Changing a nanobody against a Pseudomonas DUF2511 protein

The target is a DUF2511 domain-containing protein from Pseudomonas.

Target sequence: MRFCLMFPAVLALAGCGGEGGVTVSHAEYGEKWPFTVEKVELACQDGPPSALAKTEDGKLYALNGSARSKASQNGWLDGRLISKPNPELPGTTMDYSEISARAMKLCPSYAG

Starting nanobody, numbered sequentially along the chain: QVQLQESGGGLVQAGGSLRLSCAAAGRTLRIFEVGWFRQAPGKEREFVGTMLWDDGSAYYADSVKGRFIISRDNAKNTVYLQMNSLKPEDTAVYYCAADLPGHTDDDDYEYWGQGTQVTVSS

A model of the two together, with the target as the first chain:
């Protein structure tokens, strides 16, 4: 497979390393939804566990330090590019760490 | 803002052990992930291992797996790197780095320590 397929009906084919396929959305999180898009599919690439959000256009956004460290090699974008600003803490993004943790736990090597 | 300070480096013979500490100080809301990195002179910084703060789950680079152990002490706001069976190729400056829930403008990890030297003699 040359690219991860991003169609909802073929989520199993979109697995680029790790255990992808969990979709999270604005409807699920309400006011706490941290992203500028309405939904993302979570994924994780092992070696080291790298939390990813996949948007409907197929782009992957890095959600943790390990993912950002590998981003240029993998063609991933920074998660801040799809993040809302935090209205209570100017200069920061809304907190997406809970979503990042959900993504990281999709990796088999994660030892929780 | 978080300040990280590594300590515990030094000179040790091959086969020996050291424990590095990474103390987080300042006004820390919550740490999400802590990584350990190392850099030998003239080389690029190399990933060593990472840990999720909340449950202590850890991941290690292949070169150190089975020899290095990351742990933390919540009460002291401190992460440890236990380095066992040290080899001359482990000689480097070791850095800890932290990622926080709220992101600012950093590319990789939000905060970095100043580093501590580990020298392993043959």
């Amino acid at each position: 497979m040359r690219f991860c397929l991003m169609f909802p009906a073929v989520l199993a084919l979109a697995g680029c390393g790790g255990e992808g396929g969990v979709t999270v959305s604005h409807a699920e999180y309400g006011e706490k939804w941290p992203f500028t898009v309405e939904k993302v599919e979570l994924a994780c690439q092992d070696g080291p566990p790298s939390a990813l959000a996949k948007t409907e256009d197929g782009k992957l956004y890095a959600l943790n330090g390990s993912a950002r460290s590998k981003a240029s090699q993998n063609g991933w974008l920074d998660g801040r590019l799809i993040s809302k600003p935090n209205p209570e803490l100017p200069g920061t993004t809304m907190d997406y760490s809970e979503i990042s943790a959900r993504a990281m736990k999709l990796c088999p090597s994660y030892a929780g | 803002q978080v300040q990280l300070q590594e300590s515990g480096g030094g000179l040790v013979q091959a086969g020996g052990s050291l424990r590095l500490s990474c103390a987080a100080a300042g006004r820390t809301l919550r740490i999400f992930e802590v990584g350990w990195f190392r850099q030998a002179p003239g080389k690029e910084r190399e990933f060593v291992g990472t840990m999720l703060w909340d449950d202590g789950s850890a991941y290690y680079a292949d070169s150190v797996k089975g020899r290095f152990i990351i742990s933390r002490d919540n009460a002291k706001n401190t992460v440890y790197l236990q380095m066992n069976s040290l080899k001359p190729e482990d000689t480097a400056v070791y850095y800890c780095a932290a990622d926080l829930p709220g992101h600012t403008d950093d590319d990789d990890y939000e905060y970095w320590g100043q580093g501590t030297q580990v020298t392993v003699s043959s």

All structures and binding effects described here are computed predictions, not experimental measurements.

Q: What does D106E do in the binder's CDR3?

A: The modelled interface holds about level, and the parent sequence stays. D106 hydrogen-bonds through its backbone to target R80, whereas the longer glutamate only grazes that residue. Binder E33 loses hydrogen bonds to target G65 and S66, perhaps offset by new packing from binder L52 and Y59.

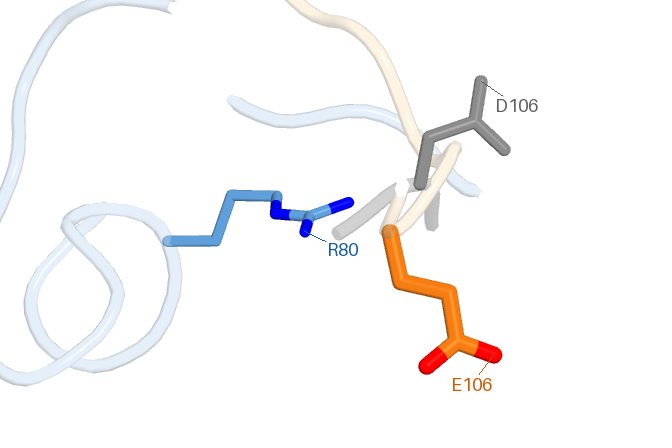
D106E beside target R80, with the old side chain gray, the new one orange and target residues blue. In every panel, a dashed line is a polar contact in that particular model; some don't hold up in repeat predictions, and the text doesn't count them.

Q: What follows from D99H, also in CDR3?

A: The modelled interface deteriorates sharply. D99 forms a salt bridge with target R68 and a hydrogen bond to the target's G65 backbone. With histidine, no reliable binding pose emerges, plausibly because the bulkier ring offers the arginine no negative charge. D99 is kept.

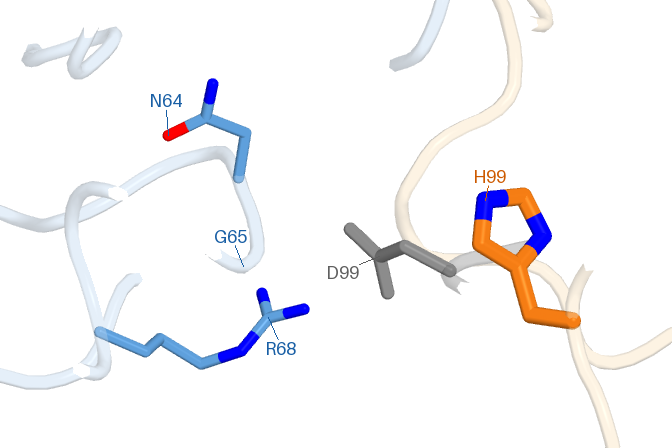
D99H with target N64, G65 and R68.

Q: How does F32N in CDR1 fare?

A: The modelled interface deteriorates, so the change is dropped. F32 lies against target S97, S100, A101 and M104. Asparagine touches S97 and hydrogen-bonds to S100, but leaves the other two, while binder E33 loses its bond to target S66. A polar group seems a poor trade for nonpolar packing on this helical surface.

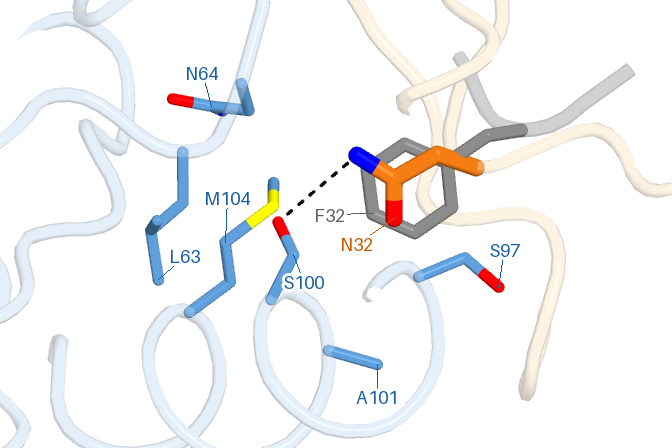
F32N with target L63, N64, S97, S100, A101 and M104.

Q: What happens with D108P in CDR3?

A: The modelled interface improves, and this variant becomes the parent sequence. Proline keeps the aspartate's backbone hydrogen bond to target R68 and adds packing against R68 and S69. Binder D106 also gains a salt bridge with target R80. Proline restricts backbone motion, so it may steady the loop as well as fill space.

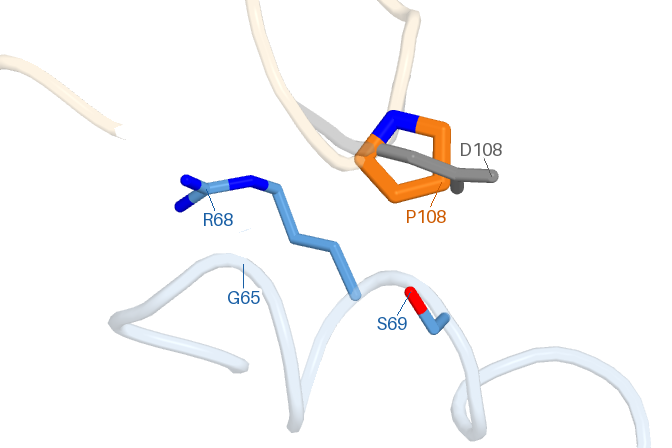
D108P with target G65, R68 and S69.

Q: What is the effect of F32I/Y59V/H103D, spanning all three CDRs?

A: The modelled interface deteriorates, and the parent sequence stands. Binder I32 touches target S97 and S100, where phenylalanine reached N64, S100 and A101. In CDR2, V59 gives up the tyrosine's contacts with target G47 and P48, keeping P49 and adding S109 and Y110. Binder D103 loses the histidine's hold on target R68 and only brushes R80. New salt bridges from binder D54 and D55 to target K105 apparently cannot compensate, though no single change can be blamed.

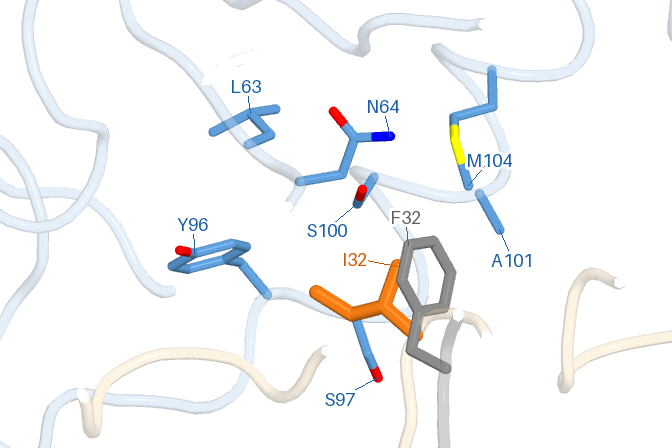
F32I with target L63, N64, Y96, S97, S100, A101 and M104.

Q: What does Y109W do in CDR3?

A: The modelled interface improves markedly, giving a new parent sequence. Both rings rest on target G65, but tryptophan hydrogen-bonds to S69 where tyrosine bonded to S66. Glycine has no side chain, so the broader ring probably fits well over the exposed helix backbone. Elsewhere, binder D55 gains a salt bridge and S57 a hydrogen bond, both with target K105.

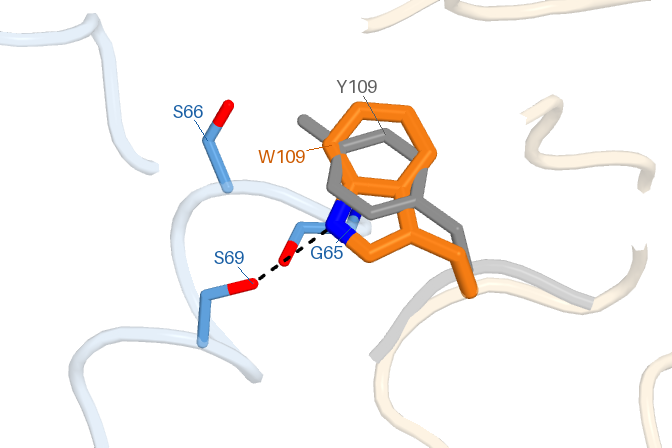
Y109W with target G65, S66 and S69.

Q: How does Y59T/P108I/W109Y compare with the parent sequence?

A: The modelled interface deteriorates steeply, and the variant is discarded. Binder T59 hydrogen-bonds to target S109 but leaves G47 and P48. Binder I108 retains only a faint contact with target R68, and binder Y109 covers target G65 without the bond to S69. Removing two previously helpful residues probably matters, but the three effects cannot be separated.

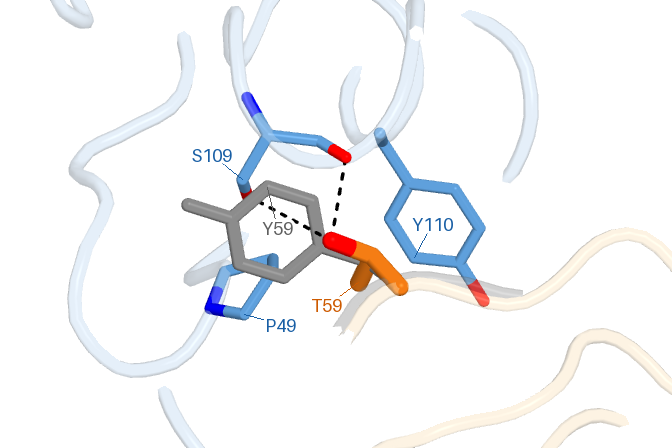
Y59T with target P49, S109 and Y110, the old binder laid onto the new pose.

Q: What about Y59E alone?

A: Here the modelled interface deteriorates greatly, so Y59 stays. The tyrosine spans target G47, P48, P49 and Y110. Glutamate hydrogen-bonds to target S109, but loses G47 and P48 and brings a negative charge close to target D46. Lost ring packing and charge repulsion probably both contribute, and binder E33 also loses bonds to target G65 and S66.

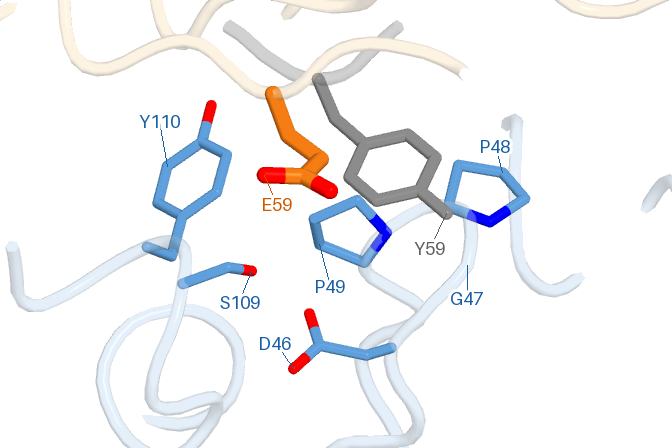
Y59E with target D46, G47, P48, P49, S109 and Y110.

Q: What comes of adding a hydroxyl group through F32Y?

A: The modelled interface deteriorates, and the change is not kept. Tyrosine hydrogen-bonds to the backbone of target L63 and still touches S97, but loses the phenylalanine's packing on S100, A101 and M104. As with asparagine, satisfying a polar group may draw the side chain away from a better fit.

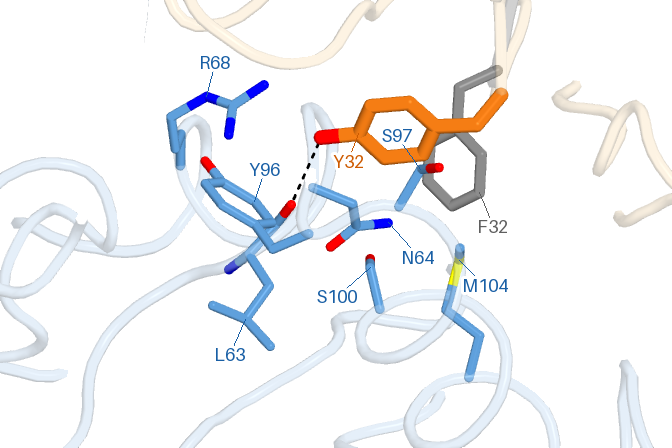
F32Y with target L63, N64, R68, Y96, S97, S100 and M104.

Q: How does W109L fare?

A: The modelled interface deteriorates severely, so tryptophan remains. Leucine makes no lasting contact with the target, giving up both the packing on G65 and the hydrogen bond to S69. Binder E33 loses contacts too. Hydrophobicity alone seems insufficient where a broad, flat ring can sit.

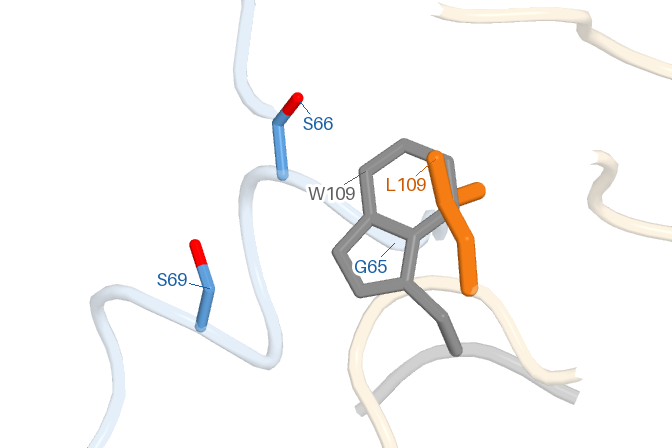
W109L with target G65, S66 and S69.

Q: What results from R30G/L52E/D99T?

A: The modelled interface deteriorates drastically, with no dependable pose, and the parent sequence stays. In the parent, CDR1's R30 hydrogen-bonds to target S97, CDR2's L52 nestles against target M104 and Y110, and D99 pairs with target R68. Losing that salt bridge and charging a nonpolar contact are both plausible causes, but neither is isolated here.

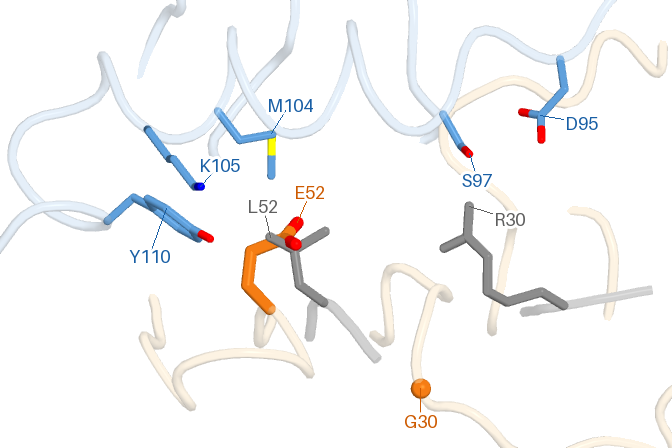
L52E and R30G with target D95, S97, M104, K105 and Y110.

Q: And R30N/H103W/W109K?

A: For this variant the modelled interface deteriorates heavily, and it is set aside. It replaces binder R30, bonded to target S97, along with H103, which only skims target R80, and W109, which covers target G65. No trustworthy pose remains to inspect. The leucine result makes the missing tryptophan at binder position 109 a suspect, though the other changes may contribute.

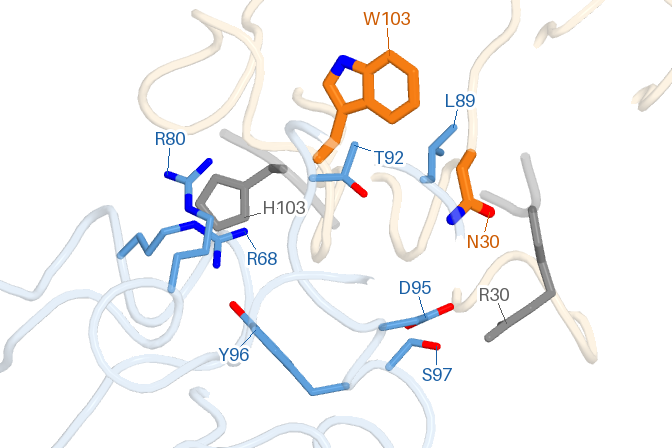
H103W and R30N with target R68, R80, L89, T92, D95, Y96 and S97.

Q: What does E33T do in CDR1?

A: The modelled interface deteriorates sharply, and E33 is retained. Glutamate hydrogen-bonds to target N64 and S66 and to the backbone of G65 and S66. Threonine yields no convincing pose, probably because it is too short and lacks the carboxylate that accepts these bonds.

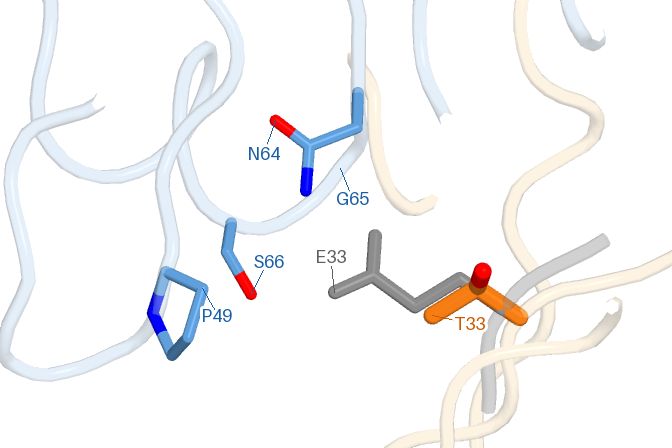
E33T with target P49, N64, G65 and S66, the variant laid onto the earlier design's pose.

Q: What happens with E33M/Y59M/D105E?

A: A large deterioration of the modelled interface leaves the parent sequence in place. The changes affect E33's hydrogen-bond network, Y59's packing on the target's G47 to P49 loop, and the backbone bond from CDR3's D105 to target R80. No pose is predicted with confidence. Methionine has length but no carboxylate, which fits the threonine result without proving which change is responsible.

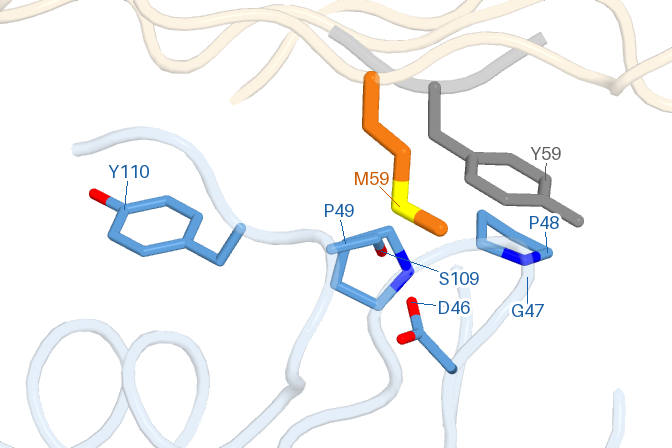
Y59M with target D46, G47, P48, P49, S109 and Y110.

Q: What is the effect of R30S/F32I/D105T?

A: The modelled interface improves, and all three changes enter the parent sequence. Binder S30 hydrogen-bonds to target D95, where arginine bonded to S97. I32 stays on target S97 and S100, trading A101 and M104 for Y96. Binder T105 loses the backbone bond to target R80 and only lightly meets D78 and R80. Meanwhile, binder L52 and D54 gain packing on target A101, suggesting that CDR2 settles closer to the helix. Credit belongs to the set, since F32I also appeared in a combination that fared worse.

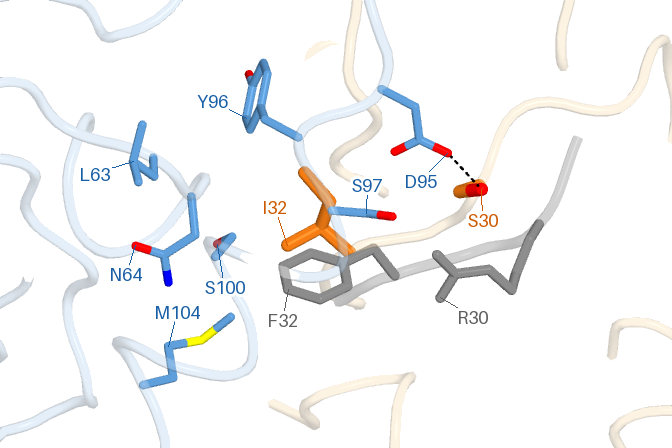
F32I and R30S with target L63, N64, D95, Y96, S97, S100 and M104.

Q: How does L29F in CDR1 fare?

A: The modelled interface is essentially unchanged, so L29 stays. Leucine and phenylalanine both lean on target L89, and the ring finds no additional partner. Either hydrophobic side chain seems adequate.

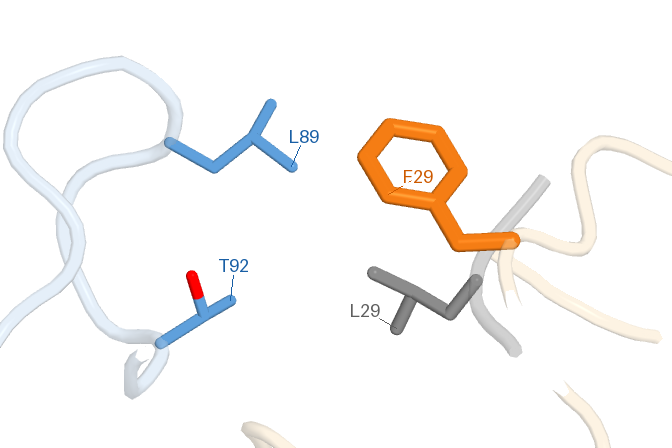
L29F with target L89 and T92.

Q: What does G102H do in CDR3?

A: The modelled interface neither improves nor deteriorates appreciably, and glycine is kept. G102 lies at the fringe of target R80, G91, T92 and T93, while histidine packs against T92. There appears to be room here, but filling it brings no clear predicted benefit.

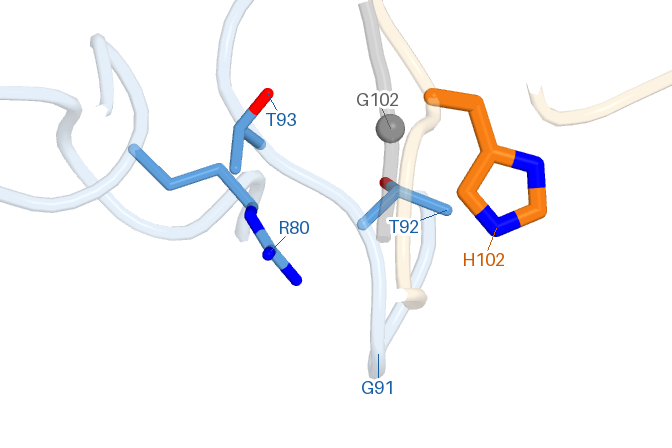
G102H with target R80, G91, T92 and T93.

The best design carries R30S/F32I/D105T/D108P/Y109W, and its confidently modelled interface is much improved over the start.

Final sequence: QVQLQESGGGLVQAGGSLRLSCAAAGRTLSIIEVGWFRQAPGKEREFVGTMLWDDGSAYYADSVKGRFIISRDNAKNTVYLQMNSLKPEDTAVYYCAADLPGHTTDDPWEYWGQGTQVTVSS

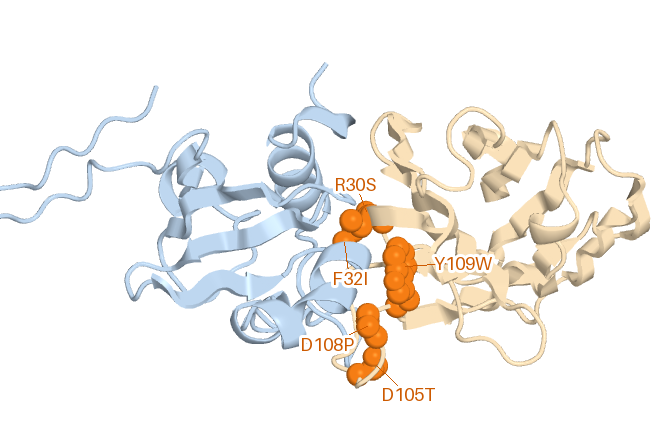
The final complex, with the target pale blue, the binder pale orange and side chains that differ from the start as orange spheres.

The predictions favor a binder anchored on the target's N64 to S69 stretch. That means glutamate at binder position 33 for hydrogen bonds, aspartate at 99 opposite target R68, proline at 108 against target R68 and S69, and tryptophan at 109 over target G65.

They also favor tyrosine at binder position 59 against target P48 and P49, and a nonpolar residue at 32 beside target S97 and S100, with isoleucine supported only together with binder S30 and T105. Binder L52, D54 and D55 meet the helix around target K105, though their individual value is untested. Binder positions 29, 102 and 106 tolerate the changes tried.

The predictions argue against removing the carboxylates at binder positions 33 and 99, replacing the ring at 109 with an aliphatic chain, placing negative charge near target D46, or trading packing at 32 for a hydrogen bond.